# Nanobody substitutions against a cyanobacterial fibrillin-domain protein

A helical surface that mixes acidic, basic and nonpolar side chains poses a double problem: a binder must cover the greasy groups without burying unpaired charges. The target here was such a case, a plastid lipid-associated protein/fibrillin conserved domain-containing protein from Cyanobacteriota, possibly just one domain of it. All structures and outcomes were computed, and none was measured.

Target: MPFSLTINKVNSHKATRSGLIKAIHYKKENIQPLNNRLFLKEKLQAKLEEIQINRDGSPVTNLKLDKTTVTEIEQLTRELESFNPHPSPLLYATSLLEGAWQLQYSTAREIRSLASLPLGLKVGKVYQVIDTANKLFFNLAKVKHSFGLVSGYVKVTASFEPATEDLSPPPNKRINVYFDKRYLSIEKIIGINTPQFNPFKVSSANNPTGRVATLDITYLDETLRIGRGGDGSLFILTKSNDFPDNANSI

Starting nanobody: QVQLQESGGGLVQAGGSLRLSCAASGIIDDILFMAWYRQTPGKQRERIAIINIDGDTWYVDSVKGRFTISRDDAKNTMYLQMNSLIPEDTAVYYCNLAQVEGEDYPRFWGRGTQVTVSS

Here is the predicted structure of the unmutated complex.
Amino acid sequence: MPFSLTINKVNSHKATRSGLIKAIHYKKENIQPLNNRLFLKEKLQAKLEEIQINRDGSPVTNLKLDKTTVTEIEQLTRELESFNPHPSPLLYATSLLEGAWQLQYSTAREIRSLASLPLGLKVGKVYQVIDTANKLFFNLAKVKHSFGLVSGYVKVTASFEPATEDLSPPPNKRINVYFDKRYLSIEKIIGINTPQFNPFKVSSANNPTGRVATLDITYLDETLRIGRGGDGSLFILTKSNDFPDNANSI
Amino acid sequence: QVQLQESGGGLVQAGGSLRLSCAASGIIDDILFMAWYRQTPGKQRERIAIINIDGDTWYVDSVKGRFTISRDDAKNTMYLQMNSLIPEDTAVYYCNLAQVEGEDYPRFWGRGTQVTVSS
């Protein structure tokens, strides 16, 4: 008997057939968390696009931005991460990880150091290409001489595995990263292909201290990925449609 | 299917003002947000102003304080009031609408309207 008033309240909704369908969809879908995520993503993407204006697609670092802008990016990023649609990406979303990603923004020291290349070399687009089936990836930074006389790339290969140090099932977002080799390659000199310099130099990329690098995948959707290194560095990447399958041919 | 039509573009002197309109028609149900974009020749399209269903707004720094997004839900129309225009604001301006259709979140685009700011 105490439940009849509650039932009558729900059933007494006087909406038209169209209005009832909208109310059911609105109630079932509960758009507030989705609205928050999509709105935050739109704001972050707009901020990233603004800081990328007048650049050749090279990643932006926190050292190139004023403190207010760095704080805003961090704030938007933390808020967006709280609405991560794939909190266990290594378990349920590996297909979204697969393929080429372009680095847009980072606070990592290694990315900041790319701006200091010797011999007048400048970094362009930076990609991470993930092969989830083989648990491999490589980072590739396009490089060119400032006068356009030389072009090439820096490629760093790595393997990865889900981090398993917890006794309970992990959230399946952290990877251990095992860097392998660094390739310095010259593709063209004065417009002429130079396959004898591709690679020009190959060296070890292993951490000399023996410490294993870690990365948390803290946000993932179809077009955007956010990662945080064990040192607290931030990486913001967008899905790339323009990376060719042959890593030596760009 | 939602259809968007921009209007109010044109030529204006630096320091001047324009008001852009974006009229939405067709089946318009659960709007998530609406946005203004702009594109200069040779560059990618840039998001500049966003308004959600609750009326919350966001702007990129380059237009903050000069541009105001608003909407009139009775007319299904969004506006961009552009004040203190500078030559760098010269672009094609597009409106965009995101809505819920069942389990999908489709995005719709207008055809764009040219804004030209002379020095």
């Amino acid at each position: 008997m105490p439940f009849s008033l509650t039932i009558n309240k729900v059933n007494s909704h006087k909406a038209t057939r169209s209005g009832l369908i909208k109310a059911i969809h609105y109630k079932k879908e509960n758009i507030q968390p989705l609205n928050n995520r999509l709105f935050l993503k739109e704001k972050l993407q707009a901020k990233l696009e603004e800081i990328q204006i007048n650049r050749d697609g090279s990643p932006v670092t926190n050292l190139k931005l004023d403190k207010t802008t760095v704080t805003e990016i961090e704030q938007l990023t933390r808020e967006l991460e709280s609405f991560n649609p794939h909190p266990s990406p290594l378990l349920y979303a590996t297909s979204l990880l697969e393929g080429a990603w372009q680095l847009q923004y980072s606070t990592a020291r290694e990315i900041r150091s790319l701006a200091s290349l010797p011999l007048g070399l400048k970094v362009g687009k930076v990609y991470q290409v993930i092969d989830t089936a083989n648990k491999l990836f490589f980072n590739l930074a396009k490089v060119k001489h400032s006068f356009g006389l030389v072009s090439g790339y820096v490629k760093v290969t790595a393997s990865f595995e889900p981090a398993t140090e917890d006794l309970s099932p992990p959230p399946n977002k952290r990877i251990n990263v095992y860097f392998d080799k660094r390739y310095l390659s010259i593709e063209k000199i004065i417009g002429i292909n130079t396959p004898q310099f591709n690679p020009f130099k190959v060296s070890s990329a292993n951490n000399p201290t023996g410490r294993v690098a870690t990365l948390d995948i803290t946000y993932l959707d179809e077009t955007l990925r956010i990662g945080r290194g064990g040192d607290g560095s931030l990486f913001i990447l967008t899905k790339s449609n323009d990376f060719p399958d042959n890593a030596n041919s760009i | 299917q939602v259809q968007l039509q921009e209007s109010g573009g044109g030529l204006v002197q630096a320091g001047g003002s324009l008001r852009l309109s974006c009229a939405a028609s067709g089946i318009i149900d659960d709007i998530l947000f609406m946005a203004w974009y702009r594109q200069t020749p040779g560059k990618q399209r840039e998001r500049i102003a966003i308004i959600n269903i609750d009326g919350d707004t966001w702007y990129v720094d380059s237009v903050k304080g000069r541009f105001t997004i608003s909407r009139d839900d009775a007319k299904n129309t969004m506006y961009l009031q552009m004040n203190s225009l500078i030559p760098e604001d010269t672009a094609v301006y597009y409106c965009n609408l995101a809505q819920v259709e069942g389990e999908d979140y489709p995005r719709f685009w207008g055809r764009g309207t040219q804004v030209t700011v002379s020095s």

Numbering is sequential along each chain, not by an antibody scheme. Each step altered the template, the best design so far, and was compared with it.

## Step 1: Ile50→Trp

The starting nanobody had no reliable pose, so Ile50 in CDR2 had no assignable contacts. With tryptophan there, the design ranked lower. Its placement stayed uncertain, leaving the cost of the bulky ring unexplained.

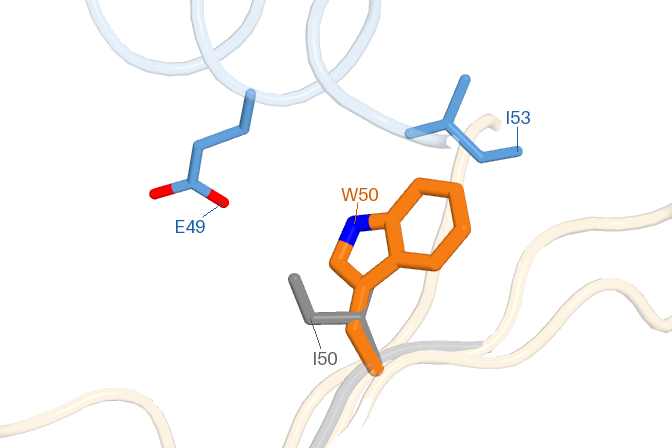
Ile50→Trp near target Glu49 and Ile53, with the old side chain gray, the new one orange and target residues blue. Each close-up shows one of several predicted models, with close polar atoms joined by dashes; the text counts only contacts that most of the models share.

## Step 2: Phe33→Asp and Ile50→Tyr

Phe33 in CDR1 and Ile50, neither with known partners, were replaced together. The pair ranked lower, again without a dependable pose. The effects of trading a ring for a charge and of enlarging residue 50 could not be separated.

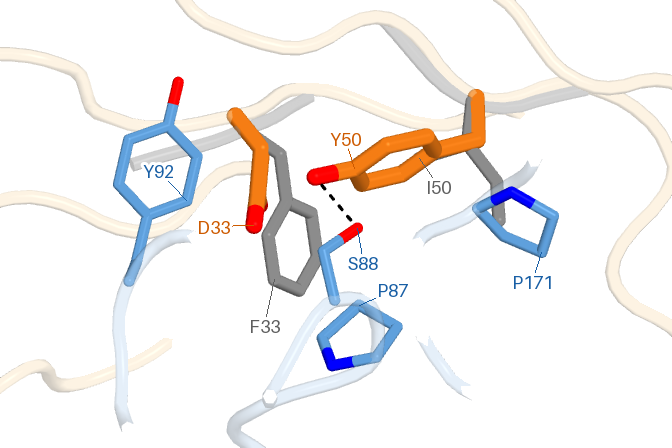
Phe33→Asp and Ile50→Tyr with target Pro87, Ser88, Tyr92 and Pro171.

## Step 3: Thr57→Val

Thr57 in CDR2, also without defined contacts, became the similarly shaped valine. The ranking was essentially unchanged. Removing the hydroxyl did not settle the pose.

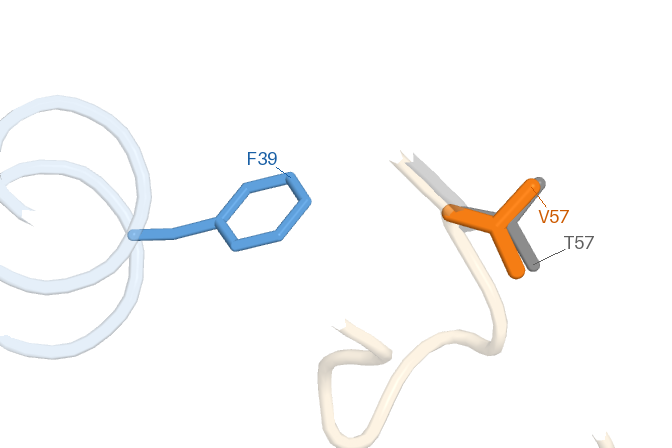
Thr57→Val with target Phe39.

## Step 4: Asp56→Asn

Asp56 in CDR2, its partners unknown, was exchanged for its neutral amide. This variant ranked lower. The charge may have mattered, but no trustworthy pose showed how.

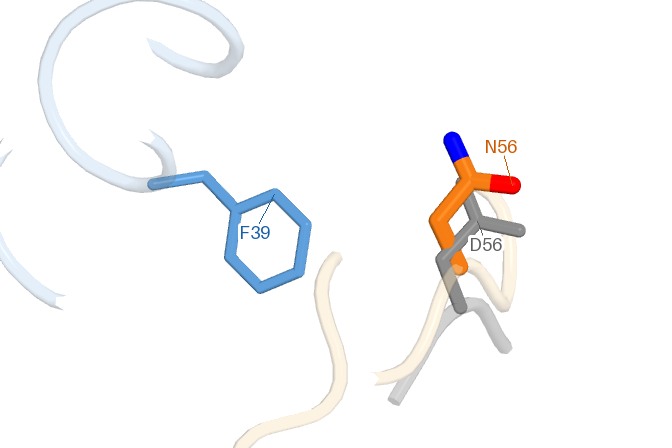
Asp56→Asn with target Phe39.

## Step 5: Asp54→His and Arg107→Asn

Two charged residues without established contacts were replaced, Asp54 in CDR2 and Arg107 in CDR3. A lower rank followed. The binder still could not be placed, and the pair alone could not show which substitution was responsible.

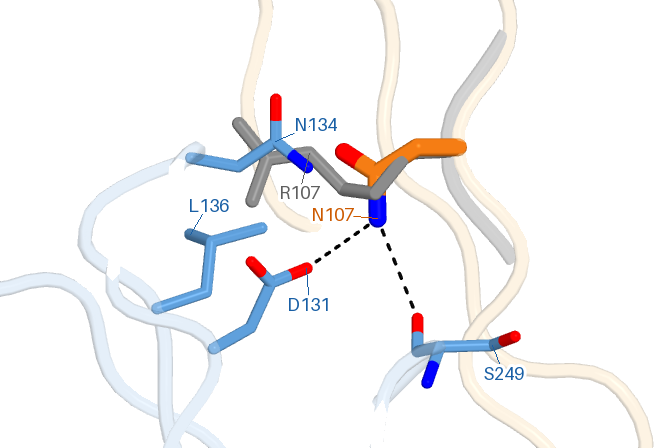
Arg107→Asn with target Asp131, Asn134, Leu136 and Ser249.

## Step 6: Arg107→Asn

The Arg107 substitution was next made alone in the starting design. It too ranked lower, with no credible pose. Losing the arginine was therefore costly by itself, while the effect of His54 remained unknown.

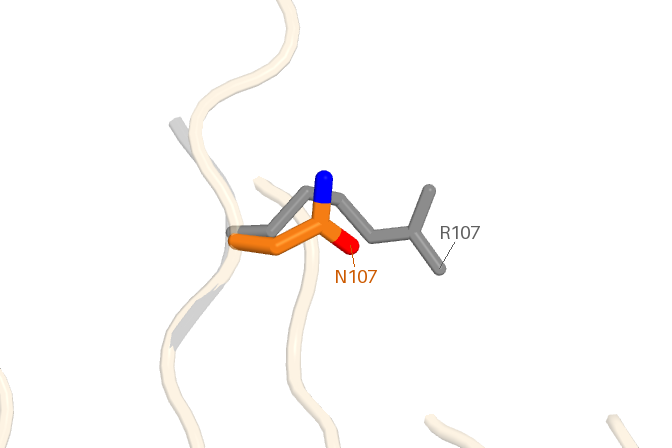
Arg107→Asn, with no target residue near enough to draw.

## Step 7: Trp58→Phe

Trp58 in CDR2, with no assignable contacts, became phenylalanine. The design ranked far higher and became the template. A defined pose emerged, with Phe58 lying against target Lys43 and Ala46. A single ring probably fitted beside the lysine's aliphatic stem and the small alanine where the wider indole could not.

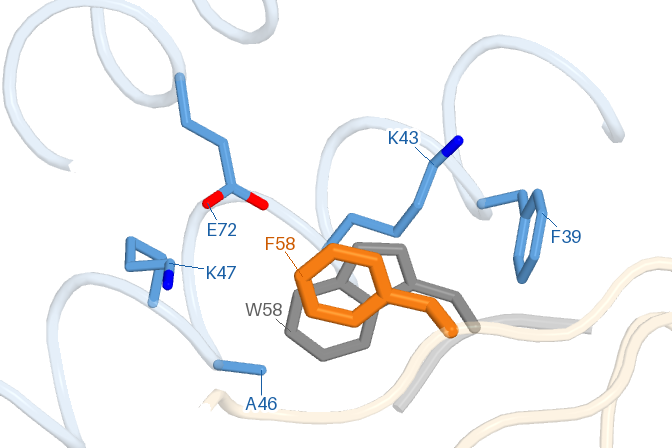
Trp58→Phe with target Phe39, Lys43, Ala46, Lys47 and Glu72.

## Step 8: Asp56→Phe

Asp56, which now rested against target Phe39, was changed to phenylalanine. The variant ranked far lower. Instead of a ring-to-ring contact forming, the pose became unreliable. Since asparagine had also fared poorly, both small size and negative charge may matter here.

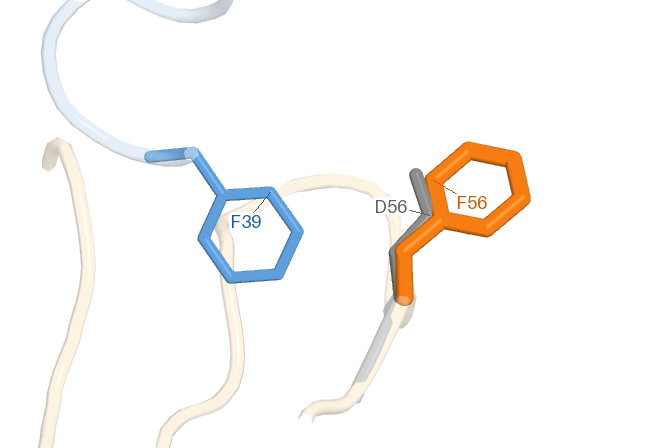
Asp56→Phe with target Phe39.

## Step 9: Ile50→Arg and Tyr105→Trp

Ile50 touched target Phe39, Glu42 and Lys43, while Tyr105 in CDR3 covered target Leu34 and Leu38. Replacing both produced a far lower rank and left no convincing pose. Neither substitution was isolated, though crowding at position 50 would fit all three larger residues tried there.

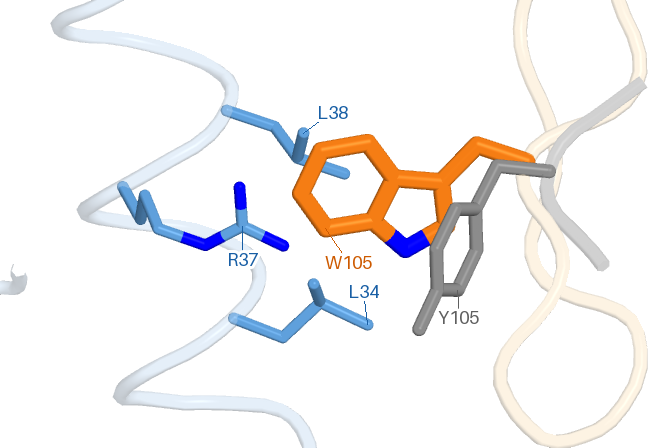
Tyr105→Trp with target Leu34, Arg37 and Leu38.

## Step 10: Tyr105→Leu

Tyr105, lying across target Leu34 and Leu38, became leucine. The design ranked about level with the template, which was kept. Leu105 reached only Leu38, but the pose shifted: binder Val100 met Leu34, binder Asp30 touched target Lys27, and binder Asp54 formed a salt bridge with target Lys28. These gains may have offset the smaller side chain.

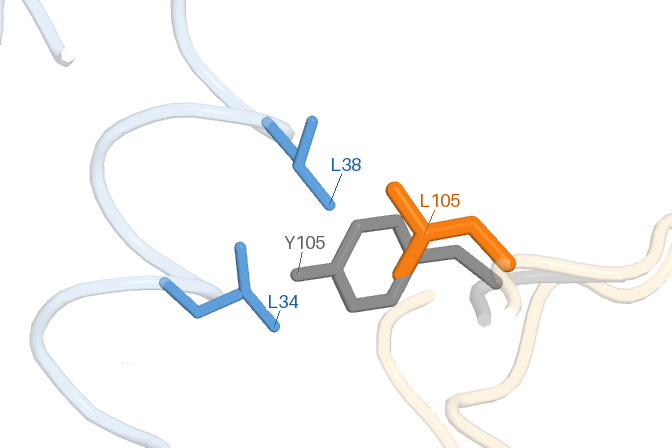
Tyr105→Leu with target Leu34 and Leu38.

## Step 11: Phe58→Tyr

Phe58, in contact with target Lys43 and Ala46, was given a hydroxyl. Tyrosine ranked higher and was carried forward. It kept both contacts and added a hydrogen bond to target Glu72, the likely source of the gain, while remaining a single ring.

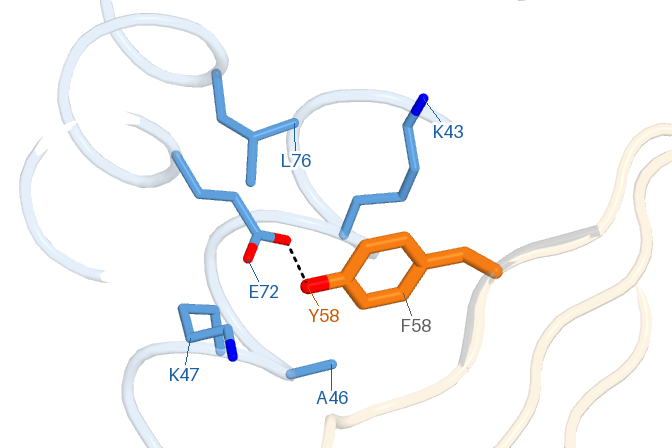
Phe58→Tyr with target Lys43, Ala46, Lys47, Glu72 and Leu76.

## Step 12: Leu32→His

Leu32 in CDR1, which touched target Leu38, became histidine. The rank barely moved, and the template stayed. His32 made no stable contact. In a shifted pose, binder Ile31 met target Ile31 and binder Phe33 met target Phe39. Meanwhile, binder Tyr37 lost its hydrogen bond to target Glu42, and binder Arg47 lost its packing against Glu42 and Gln45. Gains and losses apparently balanced.

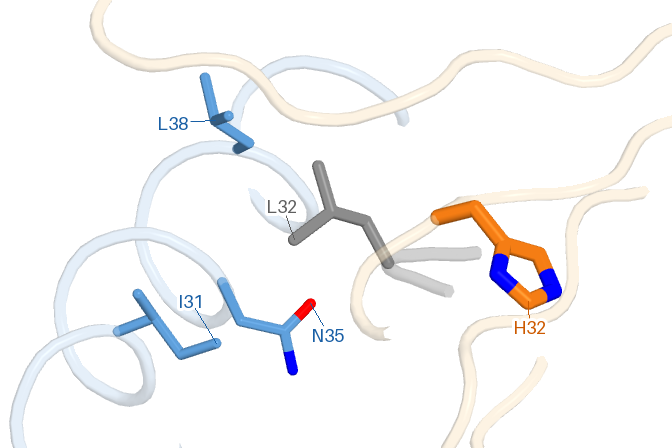
Leu32→His with target Ile31, Asn35 and Leu38.

## Step 13: Asp104→Arg

Asp104 in CDR3, which had no persistent target contact, was reversed in charge. The variant ranked much as the template did and was not kept. Although the pose moved, Arg104 also found no lasting partner, which probably explains the tolerance.

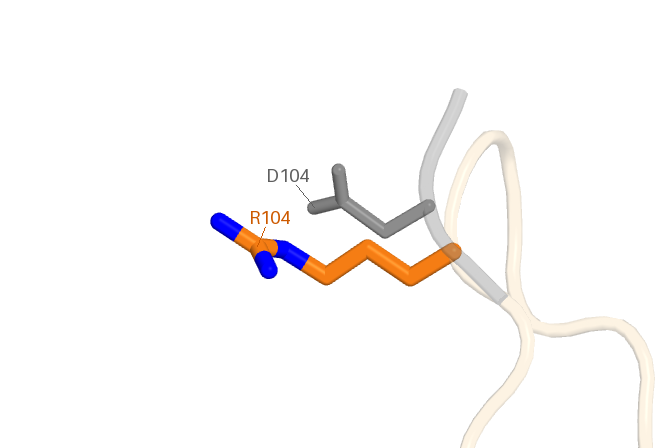
Asp104→Arg, with no target residue within drawing range.

## Step 14: Ala98→Val and Glu103→Asp

Neither Ala98 nor Glu103, both in CDR3, touched the target consistently. Substituted together, they gave a design that ranked higher and became the template. Neither new residue made a steady contact. As the pose shifted, Tyr58 gained packing against target Glu72, while binder Leu32 left target Leu38, binder Ile50 left target Lys43, and binder Tyr37 lost its hydrogen bond to target Glu42. An indirect effect on loop shape is plausible, but the contacts did not explain the gain, and neither substitution could be credited alone.

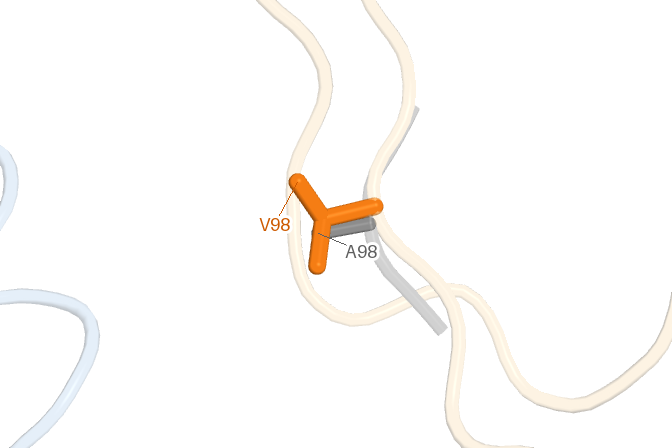
Ala98→Val, with no target residue close enough to show.

## The resulting design

The best design carried Trp58→Tyr, Ala98→Val and Glu103→Asp. It ranked far higher than the start, with a moderately confident predicted interface.

Final nanobody: QVQLQESGGGLVQAGGSLRLSCAASGIIDDILFMAWYRQTPGKQRERIAIINIDGDTYYVDSVKGRFTISRDDAKNTMYLQMNSLIPEDTAVYYCNLVQVEGDDYPRFWGRGTQVTVSS

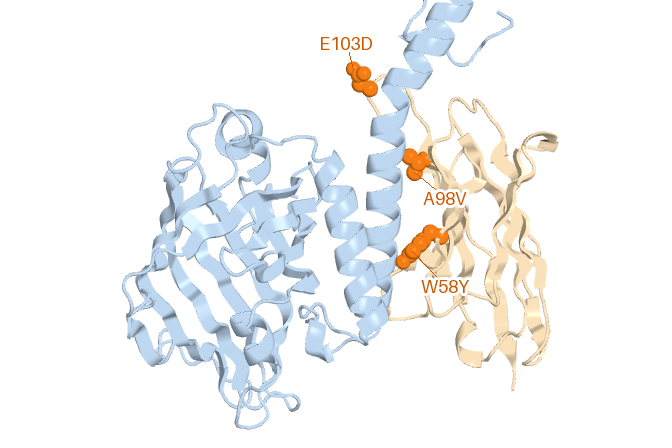
The final complex, with the target pale blue, the binder pale orange and side chains differing from the start as orange spheres.

## What the predictions favored

The clearest preference was for a single aromatic ring at binder position 58, ideally tyrosine, against target Lys43, Ala46 and Glu72. Target Phe39 was covered by the modestly sized binder residues Ile50, Asn52 and Asp56. Target Leu34 and Leu38 took a hydrophobic partner at 105, tyrosine or leucine, with binder Phe33 also on Leu38. Val98 and Asp103 were favored as a pair.

Complementary charges completed the modelled interface. Binder Arg107 paired with target Glu42, and binder Asp30 with target Lys27. In the framework, Arg47 bridged to target Glu42 and Glu49, Ser62 hydrogen-bonded to target Glu50, and Asp61 paired with target Lys47, although it also lay near the like charges of Glu50 and Glu72. Of these charge-pairing positions, only 107 was varied.

Positions 32 and 104 tolerated the substitutions tried. The predictions argued against tryptophan at 58, replacing Asp56 with a neutral or bulky residue, removing Arg107 and, less certainly, enlarging Ile50.